The target was the flagellar protein FliL from Chromobacteriaceae.

Target sequence: MQQKPKKKHEGPPIFEKMDTFVVNLAGNDGSLLQIDMQAELGDEEAKKKFADYAPKVRSAVILLLSSKTAAEVSTAEGKVKLKAQVKQIINEAMDAGEEPVVESVLFTSFIIQKQ

Starting minibinder: HIYERIIARLSRRIRAYYRRLRAILAEIARIYAKGQPLSPADEARTNSLYLRLARVDDRIYFLRRLRRRYYRLLEEAEAAA

Modelled complex:
């Protein structure tokens, strides 16, 4: 059965806020990372897929964040690296295929709290 | 239909850049699989790879925005017909 491809109707970008992440960082020093982020999606189809995969996405991001030390993520360079890794982990969790579904990730709050 | 050919060409470029992006991430993952802490040489290499990753990612983002513009132009042309 052949399905005619639908022409993508590109409106303005959609930003989806994710519930706050609070994770214990690696390094056994009691550091906590509290991070708020948003995913940029290109259309309603991407938004539906993001919603459908939300538990997998959240699990993958928690595991990634928990693998980082405070030192790794404290610098501007470390945050650039982390953003790239979060974006890729989300797209992998969503089984994005040949193109990313999540087009960018925005960190809107980034707090490291030492205990 | 001219817009359709442009869109197809942009899509091929986007897929090629995304394959490159995934290859860069796979190399970074192989370096970290050796264990931590990274040697100074491996740390320098991952820093270089992340800079390249950022440039590739910016190109993908730009190409997707450009392709969106051509999708809008195609839609407008079809609505006018």
């Amino acid at each position: 059965m052949q399905q005619k491809p639908k022409k993508k109707h590109e409106g303005p970008p959609i930003f989806e806020k994710m519930d706050t992440f609070v994770v214990n960082l690696a390094g056994n020093d009691g550091s906590l990372l509290q991070i708020d982020m948003q995913a940029e999606l290109g259309d309603e189809e991407a938004k539906k897929k993001f919603a459908d995969y939300a538990p997998k996405v959240r699990s993958a991001v928690i595991l990634l964040l928990s693998s980082k030390t405070a030192a790794e993520v404290s610098t501007a360079e470390g945050k650039v690296k982390l953003k790239a890794q979060v974006k890729q982990i989300i797209n992998e969790a969503m089984d994005a295929g040949e193109e990313p579904v999540v087009e960018s990730v925005l960190f809107t709050s980034f707090i490291i709290q030492k205990q | 239909h001219i817009y359709e050919r442009i869109i197809a060409r942009l899509s091929r470029r986007i897929r090629a850049y995304y394959r490159r992006l995934r290859a860069i991430l796979a190399e970074i993952a192989r370096i970290y699989a050796k264990g931590q802490p990274l040697s100074p040489a491996d740390e320098a290499r991952t820093n270089s790879l992340y800079l390249r990753l950022a440039r590739v990612d910016d190109r993908i983002y730009f190409l997707r925005r450009l392709r969106r513009r051509y999708y809008r132009l195609l839609e407008e042309a079809e609505a006018a017909a």

All structures and binding effects here were computed rather than measured, and they could be mistaken.

## Design 1: positions 36 and 78

Bearing glutamine 36 to arginine and glutamate 78 to tryptophan, the binder was predicted to bind less strongly than the starting design, the first incumbent. Neither Gln36, in its loop, nor Glu78, on its second helix, had touched the target steadily. The mutant had no reliable pose, and the contacts offered no explanation.

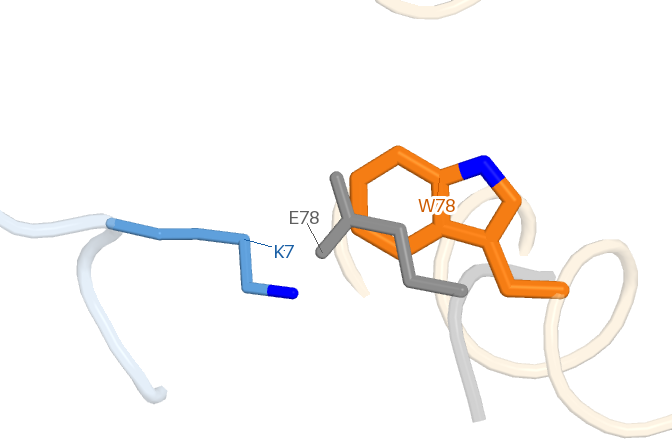
Glutamate 78 to tryptophan near target Lys7, overlaid on the earlier pose, with the old side chain gray, the new one orange and the target blue. Throughout, dashed lines are the polar contacts of just the one model drawn; the description keeps to bonds found in a majority of the models.

## Design 2: positions 50 and 61

As a result of tyrosine 50 to phenylalanine and tyrosine 61 to glutamine, predicted affinity decreased. On the second helix, Tyr50 had rested against target Lys81 and Gln85, hydrogen bonding to the latter, while Tyr61 had packed and hydrogen bonded with target Glu40. Both hydroxyls and one ring were now gone, and either mutation could explain why the model found no convincing pose.

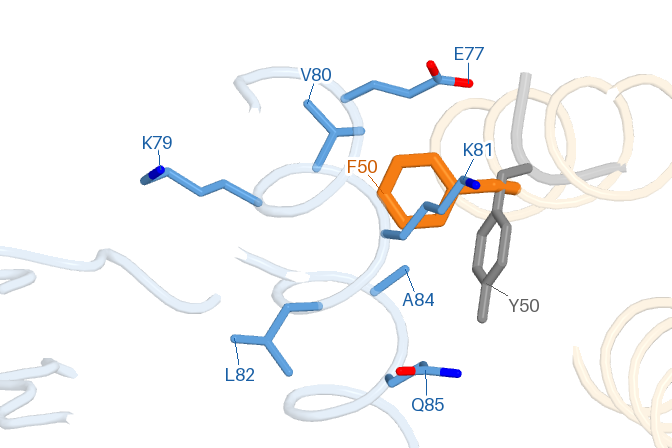
Tyrosine 50 to phenylalanine on the earlier pose, with target Lys81, Ala84 and Gln85.

## Design 3: positions 68 and 74

Given arginine 68 to asparagine and leucine 74 to methionine, predicted binding dropped. Both sat on the second helix, where Arg68 had formed a salt bridge with target Glu103 and Leu74 had no stable contact. Asparagine is short and neutral, so losing the bridge was the likelier cause, though the paired mutations and uncertain pose left that unproven.

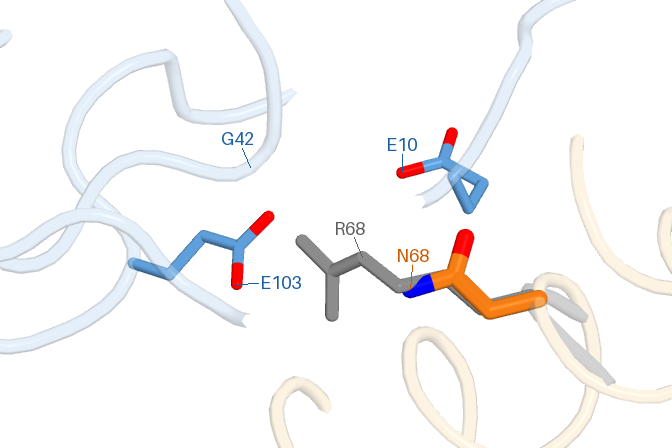
Arginine 68 to asparagine on the earlier pose, with target Glu10 and Glu103.

## Design 4: positions 50 and 60

For tyrosine 50 to glutamine with isoleucine 60 to tyrosine, the computed change in binding was a decrease. Glutamine can hydrogen bond but lacks the flat face that Tyr50 had laid against target Lys81 and Gln85. Ile60, also on the second helix, had only grazed target Pro100, and a ring there may have been awkward to fit. No dependable pose emerged.

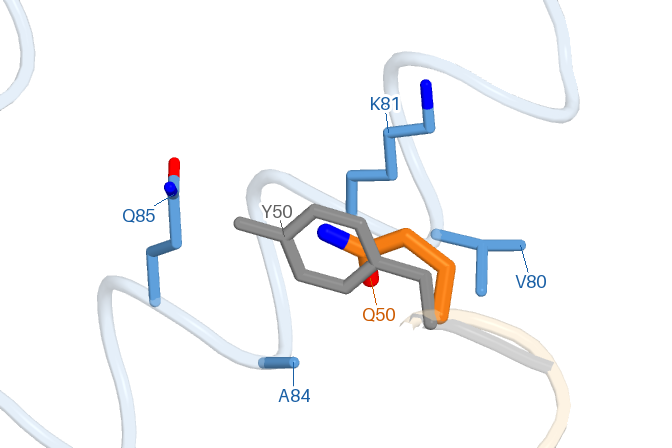
Tyrosine 50 to glutamine on the earlier pose, with target Val80, Lys81, Ala84 and Gln85.

## Design 5: position 78

Glutamate 78 to tyrosine made predicted binding weaker, and left the binder's placement uncertain. Glu78 had no lasting target contact to lose. Its charge may have helped stabilize this arginine-rich binder, but that was only a guess.

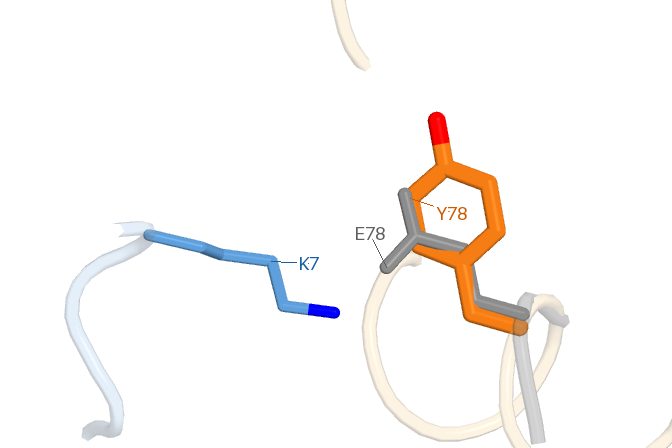
Glutamate 78 to tyrosine on the earlier pose, near target Lys7.

## Design 6: positions 50 and 67

Bearing tyrosine 50 to arginine and arginine 67 to leucine, the binder was expected to hold the target less strongly. The first mutation put a positive charge where a ring had met target Lys81, itself positive. The second removed a salt bridge from the second helix to target Glu99. Either could have contributed, and the pose was too doubtful to tell.

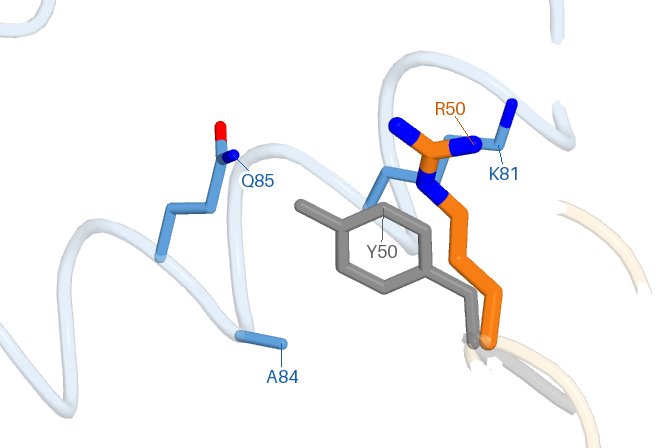
Tyrosine 50 to arginine on the earlier pose, with target Lys81, Ala84 and Gln85.

## Design 7: position 25

With leucine 25 to tyrosine, predicted affinity roughly held. This first-helix position packed against target Gln88 with either side chain. The binder shifted, its Thr46 gained a hydrogen bond to target Lys81, and its Tyr50 took over from Leu53 against target Ala84. Those changes apparently brought no net benefit, and the starting design remained the incumbent.

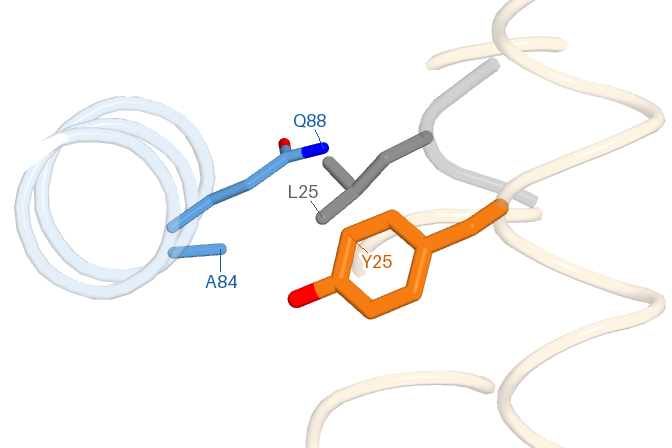
Leucine 25 to tyrosine, with target Ala84 and Gln88.

## Design 8: position 68

Given arginine 68 to phenylalanine alone, modelled binding dropped, and no trustworthy pose was found. A neutral ring cannot replace the salt bridge to target Glu103. Together with design 3, this suggested that the acidic surface there favored a long, positive side chain.

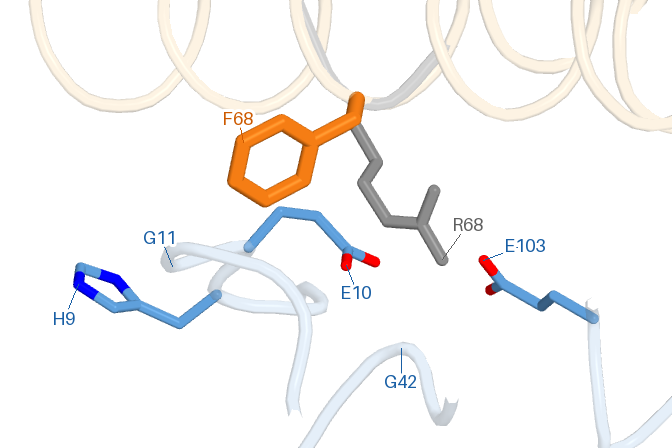
Arginine 68 to phenylalanine on the earlier pose, with target His9, Glu10 and Glu103.

## Design 9: positions 72 and 75

For arginine 72 to histidine with glutamate 75 to phenylalanine, the prediction was a loss of binding. Near the end of the second helix, Arg72 had brushed target Glu10, while Glu75 had packed against target Lys7 and His9 and hydrogen bonded to His9. Phenylalanine's side chain cannot make that bond and may have suited this polar stretch poorly, but the pose was unresolved and neither mutation was isolated.

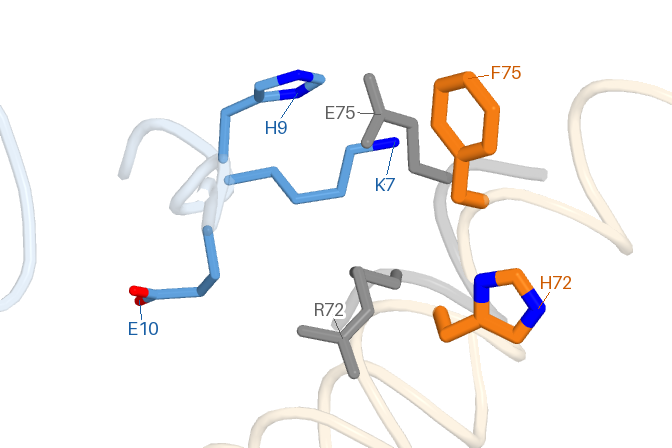
Arginine 72 to histidine and glutamate 75 to phenylalanine on the earlier pose, with target Lys7, His9 and Glu10.

## Design 10: position 65

Arginine 65 to methionine made computed binding weaker, with no credible pose. From the second helix, Arg65 had formed a salt bridge with Glu40 on a target strand. Methionine keeps much of the length and flexibility but none of the charge, so the charge was probably what mattered.

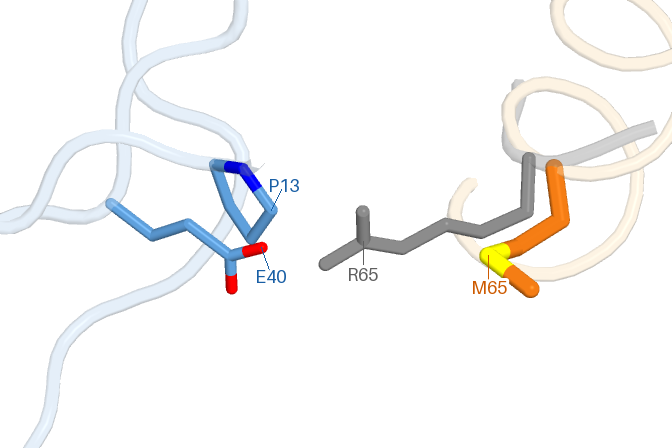
Arginine 65 to methionine on the earlier pose, with target Pro13 and Glu40.

## Design 11: positions 18 and 21

Bearing tyrosine 18 to leucine and leucine 21 to valine, the binder was predicted to bind about as strongly as before. On the first helix, Tyr18 had covered target Glu98, Glu99 and Pro100, whereas Leu18 reached only Glu99. Val21 lost the faint touch Leu21 had made with target Gln88. This packing seemed to contribute little, and the incumbent stayed.

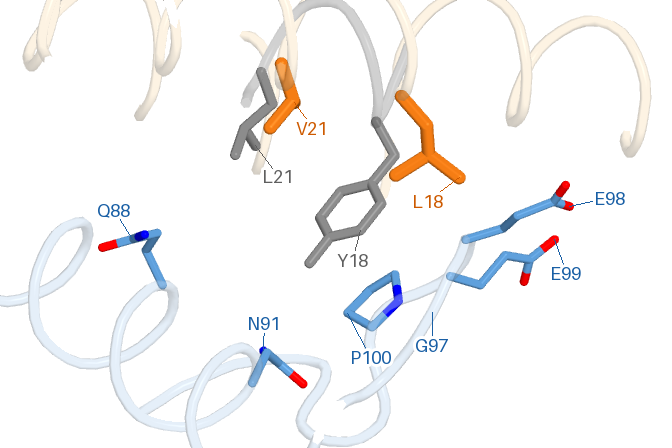
Tyrosine 18 to leucine and leucine 21 to valine, with target Gln88, Glu98, Glu99 and Pro100.

## Design 12: position 25

As a result of leucine 25 to arginine, predicted affinity increased greatly, and this design became the incumbent. Yet Arg25 only skimmed target Gln88, where leucine had packed. Elsewhere, binder Arg22 gained a salt bridge with target Glu98, and binder Tyr50 replaced Leu53 against target Ala84.

That last swap had also occurred in design 7 without benefit. The new bridge, perhaps helped by extra positive charge near the target's acidic loop, was therefore the more plausible explanation.

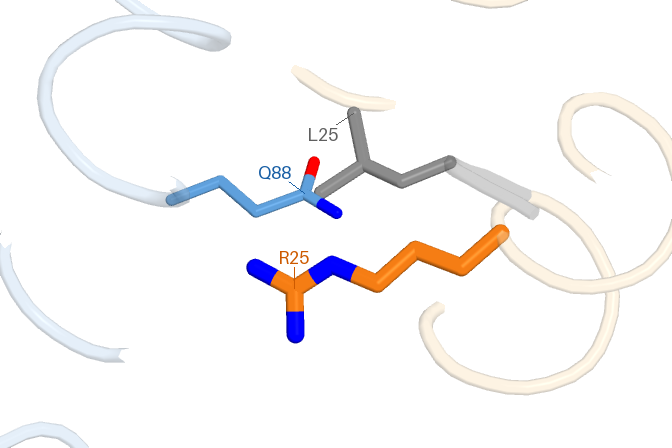
Leucine 25 to arginine, with target Gln88.

## Design 13: position 61

Given tyrosine 61 to glutamine, predicted binding fell below that of the new incumbent. Tyr61 had both packed against and hydrogen bonded to target Glu40. Gln61 instead bonded to the backbone of target Glu103, and the binder moved. One hydrogen bond apparently could not replace a ring and hydroxyl together, which may also have counted in design 2.

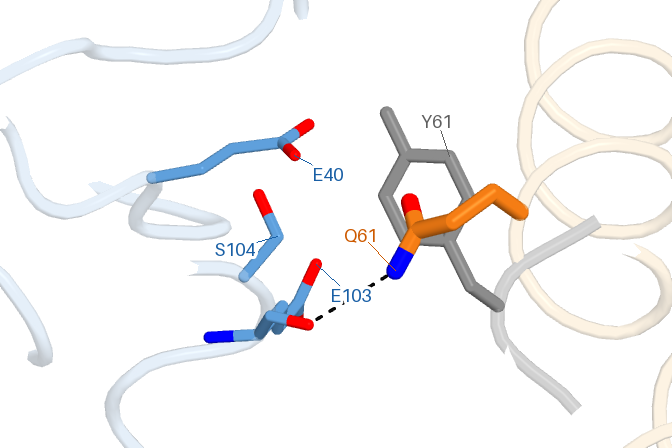
Tyrosine 61 to glutamine, with target Glu40, Glu103 and Ser104.

## Design 14: positions 64 and 68

For arginine 64 to tyrosine with arginine 68 to methionine, the computed change was a large decrease in binding. In the incumbent's second helix, Arg64 formed salt bridges to target Glu99 and Glu103, and Arg68 to target Glu10 and Glu103. Both charges were removed, and no pose could be trusted. Losing Arg68 had been costly on its own, so the share due to position 64 was unclear.

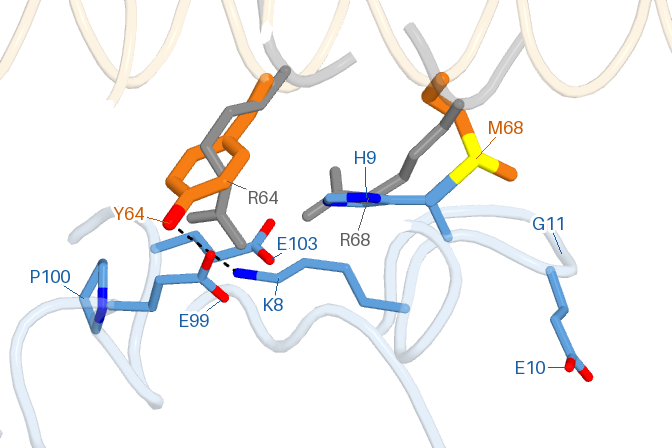
Arginine 64 to tyrosine and arginine 68 to methionine, with target Glu10, Glu99 and Glu103.

## Design 15: positions 57 and 78

Aspartate 57 to tryptophan with glutamate 78 to glutamine made predicted binding much weaker. Asp57, midway along the second helix, had paired with target Lys87, and a bulky neutral ring cannot keep that salt bridge. This was a likely reason the pose became unreliable. However, Glu78 had mattered before despite lacking steady contacts, so its replacement may have added to the loss.

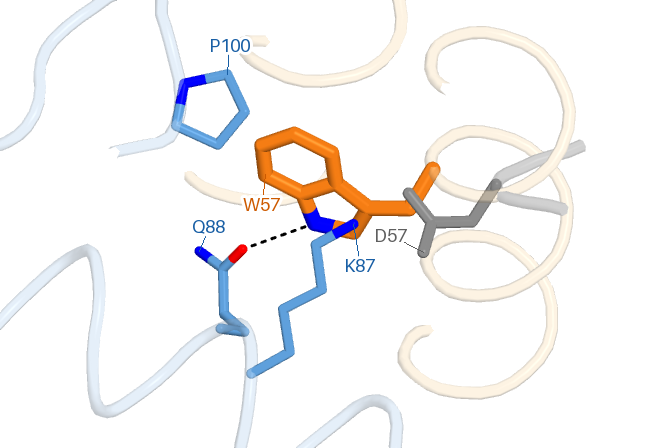
Aspartate 57 to tryptophan, with target Lys87, Gln88 and Pro100.

## Design 16: positions 50 and 75

Bearing tyrosine 50 to tryptophan and glutamate 75 to arginine, the binder was predicted to bind far more strongly, and it became the incumbent. Trp50 kept the packing against target Lys81, Ala84 and Gln85 and extended it to Gln88, its larger ring spanning more of that helix. Arg75 gave up packing on target His9 but gained a salt bridge to target Glu10, while lying against the like-charged target Lys7.

Binder Arg25 now hydrogen bonded to target Gln88, and binder Tyr61 and Arg68 added packing on target Glu103 and His9, respectively. Binder Tyr18 lost touch with target Glu99. Both mutations looked helpful, but neither was tested alone.

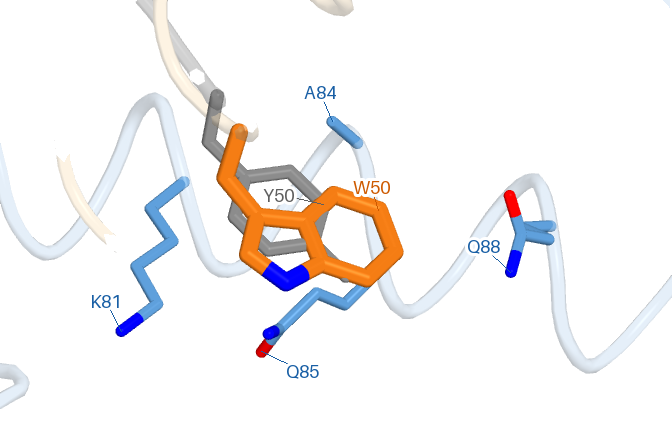
Tyrosine 50 to tryptophan, with target Lys81, Ala84, Gln85 and Gln88.

## Design 17: positions 53 and 75

As a result of leucine 53 to methionine and arginine 75 to histidine, predicted affinity decreased sharply. Position 53, on the second helix, went from grazing target Ala84 and Gln88 to grazing only Gln88. His75, shorter and mostly neutral, made no steady contact, so the bridge to target Glu10 disappeared.

The binder shifted, and its Tyr61 lost the hydrogen bond to target Glu40 and the packing on target Glu103. New contacts, including a bridge from binder Arg64 to target Glu40, did not compensate. Losing Arg75 was the likelier cause, though it was not isolated.

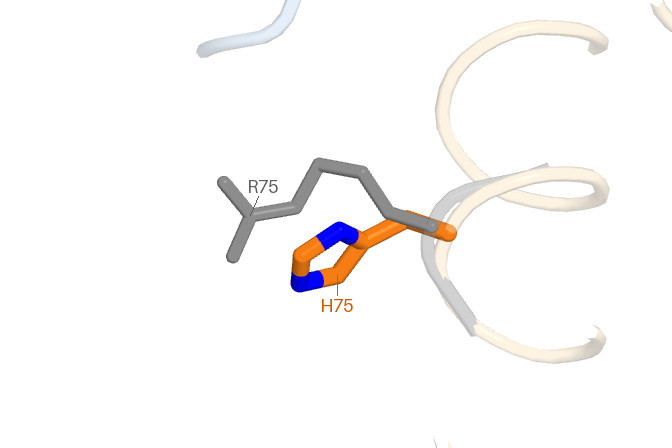
Arginine 75 to histidine, with the old binder overlaid on the new pose and no target residue near enough to draw.

## Design 18: position 51

Given leucine 51 to valine, modelled binding stayed about level. On the second helix, Leu51 had packed against target Glu77 and Val80, and the shorter valine reached only Glu77. Binder Arg75 also lost its packing on target Glu10. These contacts seemed dispensable, but nothing was gained, so the incumbent kept its leucine.

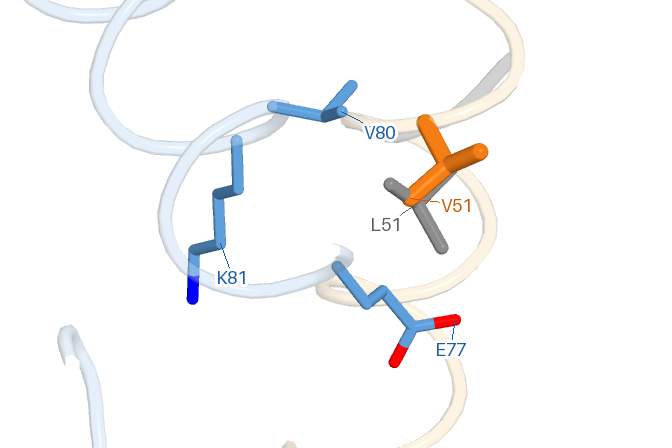
Leucine 51 to valine, with target Glu77, Val80 and Lys81.

## Design 19: positions 64 and 74

For arginine 64 to threonine with leucine 74 to phenylalanine, the prediction was an increase in binding, and both mutations were kept. Arg64 had packed on target Glu99 and formed salt bridges with Glu99 and Glu103, whereas Thr64 made no steady contact. Position 74 had none before or after. The contacts did not explain the gain, but they did show that Arg64's bridges were not essential in this design.

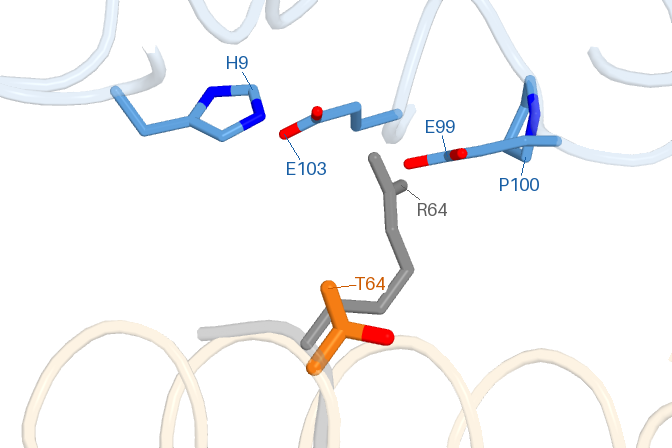
Arginine 64 to threonine, with target His9, Glu99, Pro100 and Glu103.

## What the predictions favored

Design 19 was the best overall, with a confidently modelled interface and far stronger predicted binding than the start. It carried leucine 25 to arginine, tyrosine 50 to tryptophan, arginine 64 to threonine, leucine 74 to phenylalanine and glutamate 75 to arginine.

Final sequence: HIYERIIARLSRRIRAYYRRLRAIRAEIARIYAKGQPLSPADEARTNSLWLRLARVDDRIYFLTRLRRRYYRLFREAEAAA

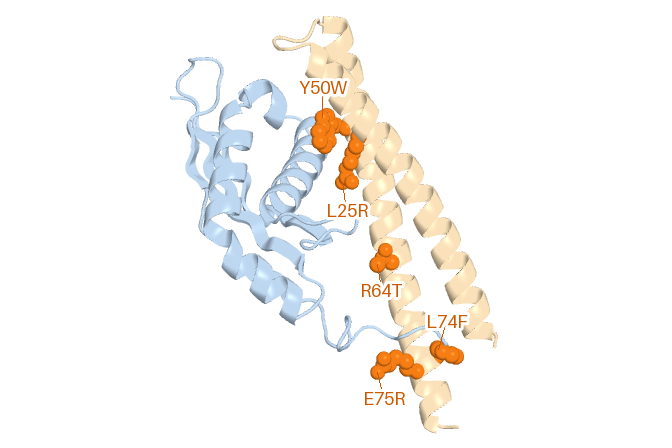
The final complex, with the target pale blue, the binder pale orange and the mutated side chains as orange spheres.

Against the target's helix, the predictions favored a large aromatic at binder position 50, covering target Lys81, Ala84, Gln85 and Gln88. They also favored binder Asp57 opposite target Lys87, and arginine at binder position 25 beside target Gln88.

On the target's acidic strands and loops, they favored long, positive side chains: binder Arg22 for Glu98, Arg65 for Glu40, Arg68 for Glu103 and Arg75 for Glu10. Binder Tyr61 supplied both a ring and a hydrogen bond at target Glu40. Single mutations supported Arg25, Tyr61, Arg65 and Arg68, while the other preferences rested on paired mutations or contacts alone.

Smaller side chains were tolerated at binder positions 18, 21, 51 and 64, so not every contact needed preserving. The predictions argued against neutralizing Arg65 or Arg68, removing the ring at 61, or replacing Glu78 despite its lack of steady contacts. Less certainly, they also argued against losing the aromatic at 50 or the charge at 57 or 75.